Reading a nanobody interface with an XRE family regulator

A methionine on a helix near the end of the target chain lies amid a largely hydrophobic site, with an asparagine and a glutamate offering polar partners nearby. The target is an XRE family transcriptional regulator from Pseudomonadota, and the binder is a nanobody. Every structure here, and every gain, loss or tie, is computed rather than measured.

Target sequence: MANKLTIPAELPDENDLRAVLAYNMRLFRVNKGWSQEELARQCGLDRTYVSAIERKRWNIALSNIEKMANALGIPAYELLLPPQARLAMMSQNI

Starting nanobody: EVQLVESGGGLVQAGGSLRLSCAASGFTPVISITGWYRQAPGKQRVVVASIDFVGTTKYSNSVKGRFTISRDNAKNTVYLQMNSLKPEDTAVYYCAKRTFTITTAGYSSETYWGQGTQVTVSS

Residues are numbered sequentially along each chain, without an antibody numbering scheme. The binder meets the target through its loops CDR1, CDR2 and CDR3. Each trial is compared with the parent, meaning the best design so far.

In CDR3, binder R98 hydrogen-bonds to the backbone of target N93. What does reversing its charge with R98E do? The change is predicted to be tolerated, and the start remains the parent. E98 also hydrogen-bonds to N93 and rests against target N93 and I94, which suggests that this uncharged spot accepts either charge.

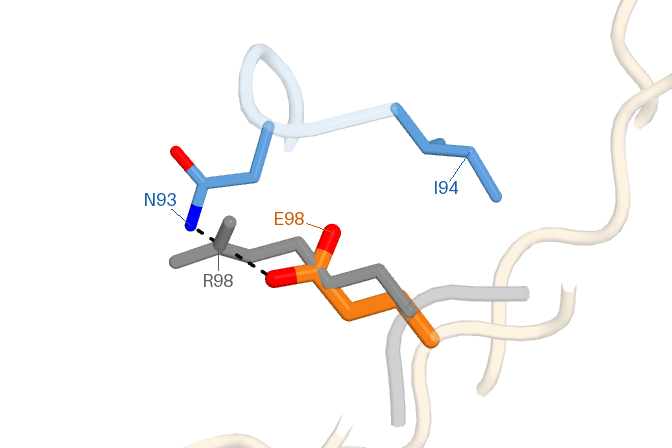
R98E is shown beside target N93 and I94, with the old side chain gray, the new one orange and target residues blue. The close-ups each come from a single predicted structure, whose polar contacts are dashed; only those that persist from model to model count as bonds in the text.

Further along CDR3, F100 lies against target M90, and I102 against target F28 and E78. How does F100L+I102E fare? It is a poorer predicted binder. No reliable bound structure emerges, so its contacts are unknown. A glutamate beside E78 could be repelled, but the smaller side chain at 100 may also contribute.

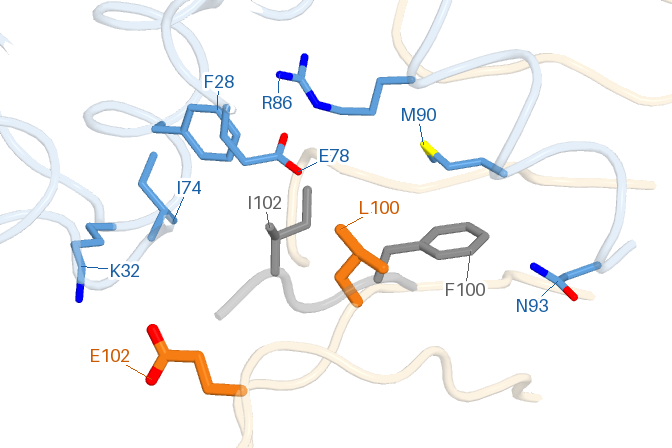
F100L+I102E is overlaid on the parent's pose, near target F28, E78 and M90.

In CDR1, I31 touches target L27, F28, N31 and M90, and its backbone hydrogen-bonds to N31. Does I31L matter? Predicted binding is about the same, and the parent stays. Leucine keeps only the packing against L27 and N31, but its similar size and hydrophobicity apparently suffice.

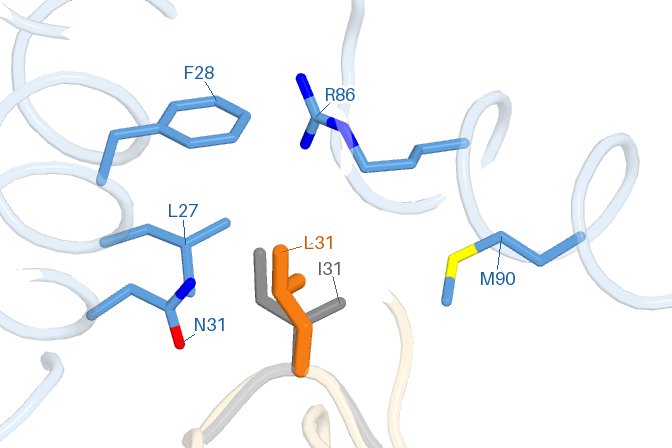
I31L is shown among target L27, F28, N31 and M90.

D52 in CDR2 rests on target L87, while Y107 in CDR3 hydrogen-bonds to target E78 and lies against E78 and R86. What follows from D52F+Y107R? The variant is predicted to bind more tightly and becomes the parent. F52 covers target L87, M90 and S91, plausibly suiting this greasy patch better than a carboxylate does. R107 forms a salt bridge with E78 and touches target M89, though it also approaches the positive R86. Either change, or both, could account for the gain.

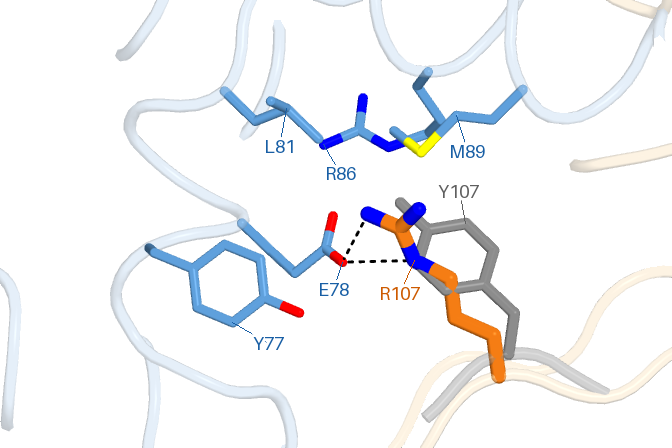
Y107R is shown with target E78, R86 and M89.

I33 in CDR1 now contacts target M90 and I94, and V54 in CDR2 contacts target L11 and L87. What is the effect of I33W+V54Y? The pair is expected to hurt and is dropped. W33 keeps I94 but loses M90, while Y54 additionally reaches target Y23 and P83 and hydrogen-bonds to R86. One or both rings may fit awkwardly despite the wider contact.

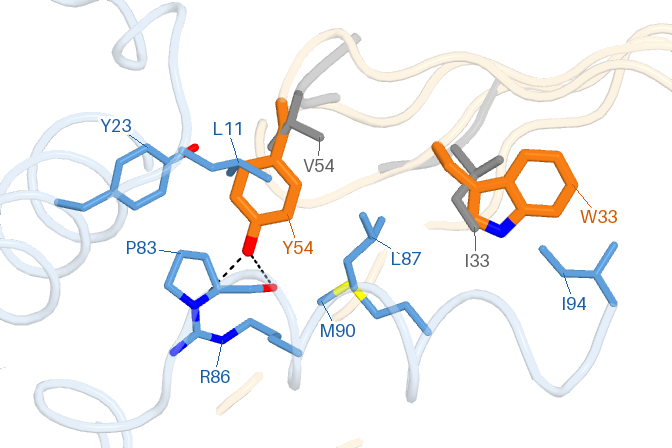
I33W+V54Y is shown with target L11, Y23, R86, L87, M90 and I94.

With I33 still on target M90 and I94, and I102 on target F28 and E78, how does I33L+I102N compare? It is predicted to bind more weakly. L33 only grazes its partners. N102 leaves F28, touches target P75 and E78, and hydrogen-bonds to Y77 and E78. Binder R107 gains a hydrogen bond to Y77, but binder I31, F53 and T104 lose their links to target M90, I7 and G73, respectively. The new polar bonds seem not to repay these losses.

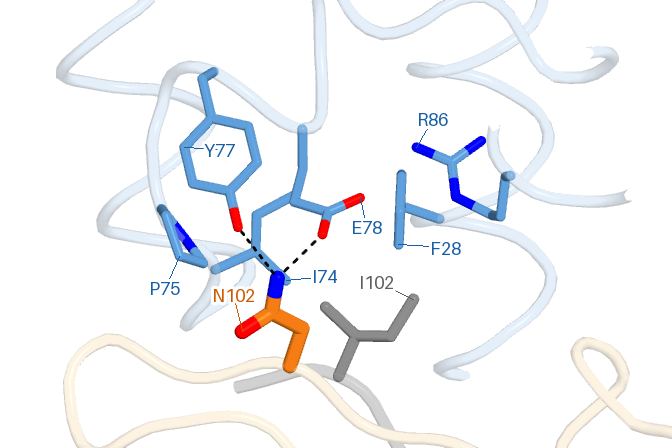
I102N is shown near target F28, P75, Y77 and E78.

What if I33S alone shrinks the side chain that lies on target M90 and I94? The predicted effect is neutral, so I33 stays. Serine just brushes I94, suggesting that packing from this position is dispensable. That points toward I102N as the cause of the previous loss, without proving it.

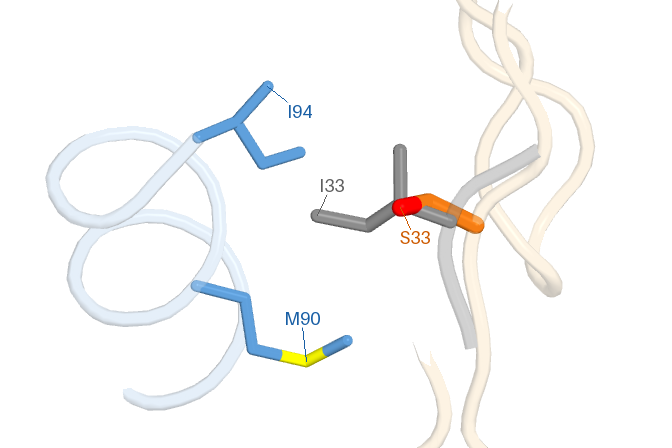
I33S is shown beside target M90 and I94.

Binder F52 sits on target L87, M90 and S91. Does the larger ring of F52W make a difference? Predicted binding holds level, and the parent is retained. Tryptophan meets the same residues, while binder F53 loses target I7. The patch appears to accept either aromatic ring.

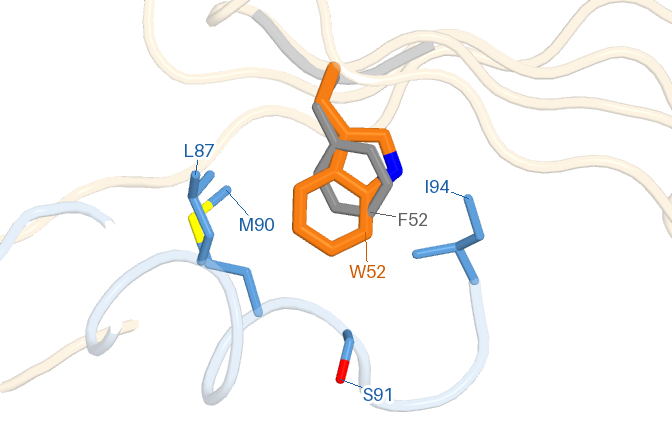
F52W is shown against target L87, M90, S91 and I94.

T104 in CDR3 touches target I74 and P75 and shares a backbone-to-backbone hydrogen bond with G73. What happens when T104V replaces its hydroxyl with a methyl? This is predicted to be tolerated but is not carried forward. Valine loses P75 while keeping I74 and the backbone bond, so the hydroxyl seems unnecessary.

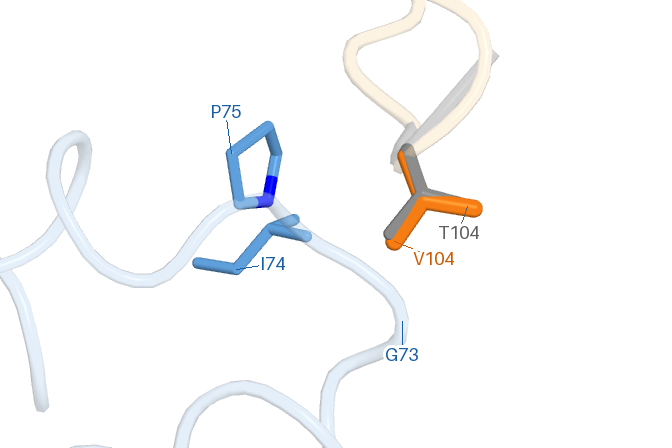
T104V is shown next to target G73, I74 and P75.

Binder I31 nestles among target L27, F28, N31 and M90, and V54 meets target L11 and L87. How does enlarging both through I31F+V54L turn out? The combination is predicted to be damaging. F31 keeps its partners and adds target R86, but L54 only skims L11, Y23 and L87, and binder F53 loses target I7. Extra bulk may displace the loops. Both trials that enlarge V54 fare worse, although neither isolates it.

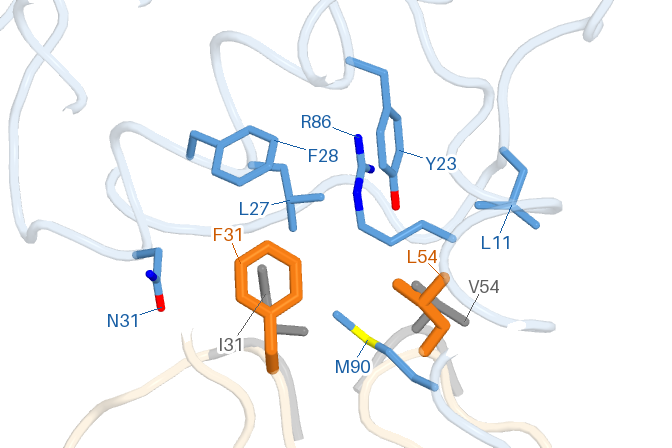
I31F+V54L is shown with target L11, Y23, L27, F28, N31 and M90.

Binder F100 leans on target M90, while R107 pairs with target E78, touches M89 and lies near R86. What comes of F100R+R107Y? The result is a poorer predicted binder. R100 still touches M90, Y107 offers E78 a hydrogen bond in place of the salt bridge, and binder T56 replaces F53 against target L87. Losing the bridge or putting a charge against methionine could each explain the decline.

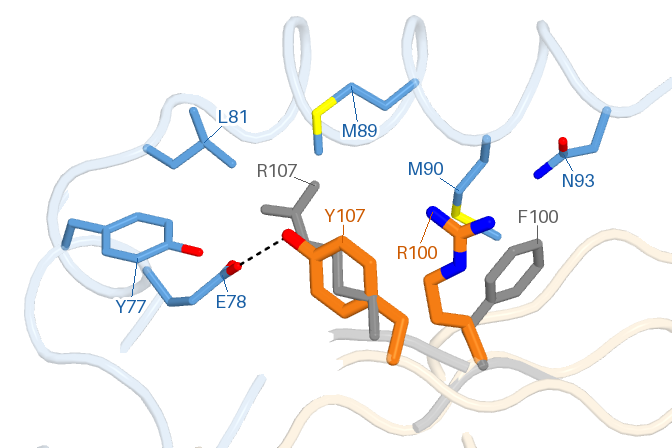
F100R+R107Y is shown near target E78, M89, M90 and N93.

In the parent carrying D52F+Y107R, I31 contacts target L27, F28, N31 and M90. How does I31L behave in this setting? Again it is expected neither to help nor to hurt, and I31 stays. Leucine now rests only on L27, so the chemical character of this side chain may matter more than its exact contacts.

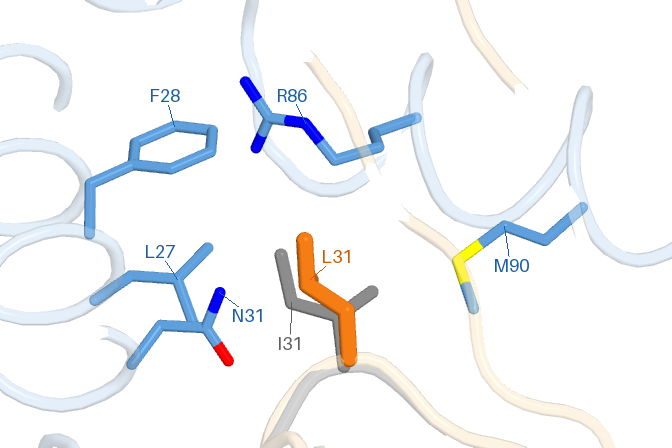
I31L is shown with target L27, F28, N31, R86 and M90.

Binder I102 lies against target F28 and the acidic E78. What does a positive charge, I102R, do here? It is predicted to bind far more weakly, and no dependable pose is found. Although arginine might have paired with E78, it is probably too long and polar beside F28. Every variant with a polar or charged residue at 102 fares worse, and this one isolates the position.

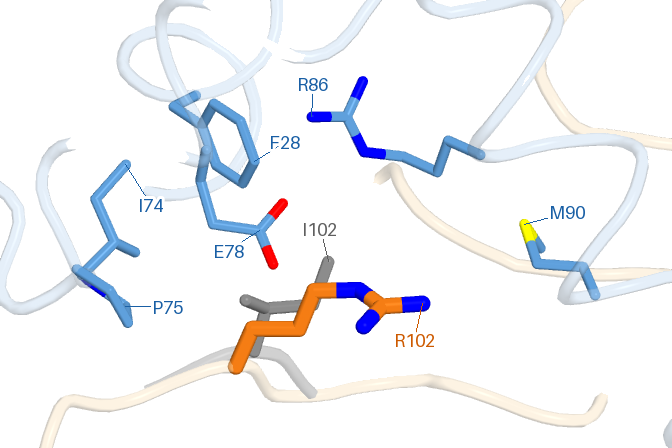
I102R is overlaid on the parent's pose, among target F28, E78 and R86.

P29 in CDR1 makes only glancing contact with target N31. How does P29S compare? The change is predicted to be advantageous and joins the parent. S29 hydrogen-bonds to N31, a likely source of the gain, though release from proline's rigid ring may also let the loop settle.

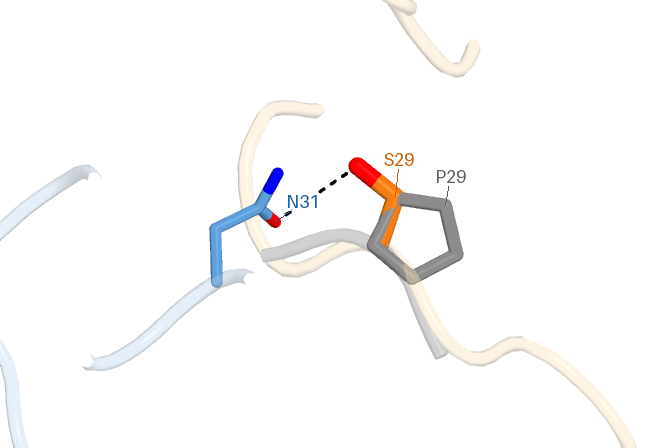
P29S is shown beside target N31.

F53 in CDR2 now spans target I7, L27, L87 and M90. Does adding a hydroxyl with F53Y alter anything? Predicted binding is essentially unchanged, and F53 is kept. Tyrosine touches the same residues, suggesting that the shared ring does the work.

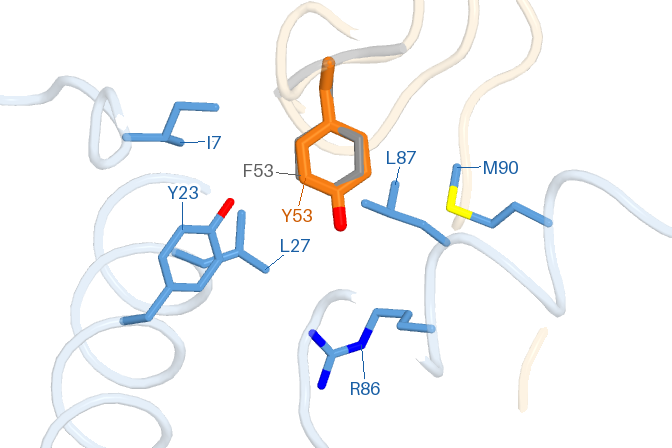
F53Y is shown among target I7, L27, L87 and M90.

S32 in CDR1 scarcely reaches target M90. What does S32Y bring? It gives a better predicted binder, which becomes the parent. Y32 also scarcely reaches M90, so the contacts do not explain the gain.

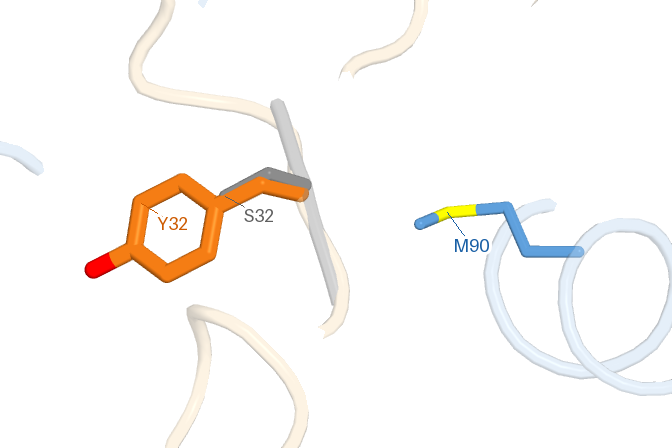
S32Y is shown near target M90.

Binder I31 still sits among target L27, F28, N31 and M90. What is the outcome of I31R? It is expected to hurt severely and is not kept. The variant cannot be placed on the target with confidence. Since leucine is tolerated here, the likely problem is forcing a long, charged side chain into mostly nonpolar surroundings.

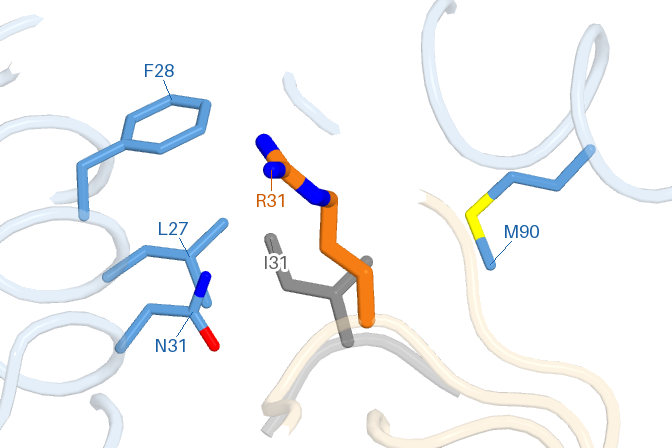
I31R is overlaid on the parent's pose, among target L27, F28, N31 and M90.

The best design overall carries P29S+S32Y+D52F+Y107R. It is a far better predicted binder than the start, and its interface is modelled with confidence.

Final nanobody: EVQLVESGGGLVQAGGSLRLSCAASGFTSVIYITGWYRQAPGKQRVVVASIFFVGTTKYSNSVKGRFTISRDNAKNTVYLQMNSLKPEDTAVYYCAKRTFTITTAGRSSETYWGQGTQVTVSS

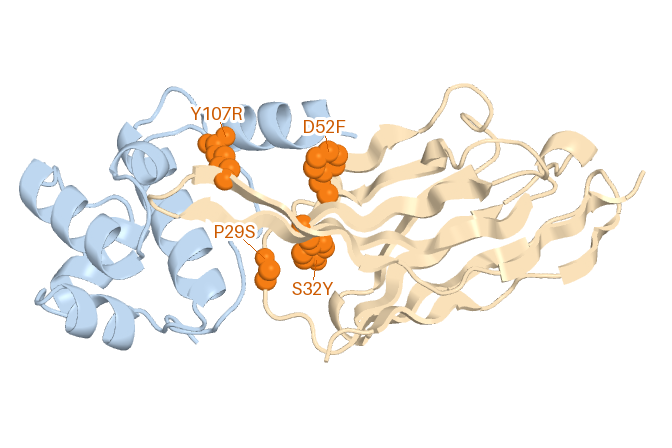
The whole final complex shows the target in pale blue and the binder in pale orange, with side chains that differ from the start as orange spheres.

Against this target, the predictions favor a hydrophobic center. Binder position 31 suits isoleucine or leucine near target L27, and position 102 suits isoleucine against target F28. Aromatic rings at binder 52, 53 and 100 gather around target M90, with tryptophan acceptable at 52 and tyrosine at 53. Around this center, the predictions favor serine at 29 to hydrogen-bond with target N31, tyrosine at 32 for reasons that remain unclear, and arginine at 107 to pair with target E78, although the benefit of R107 is never separated from that of F52. Binder positions 33, 98 and 104 each tolerate the single change tried.

The clearest thing to avoid is arginine at binder 31 or 102. Paired changes also argue, less firmly, against other polar residues at 102, larger side chains at 54 and replacing F100. Added contacts or hydrogen bonds are not in themselves expected to help, particularly when they come at the cost of existing hydrophobic packing.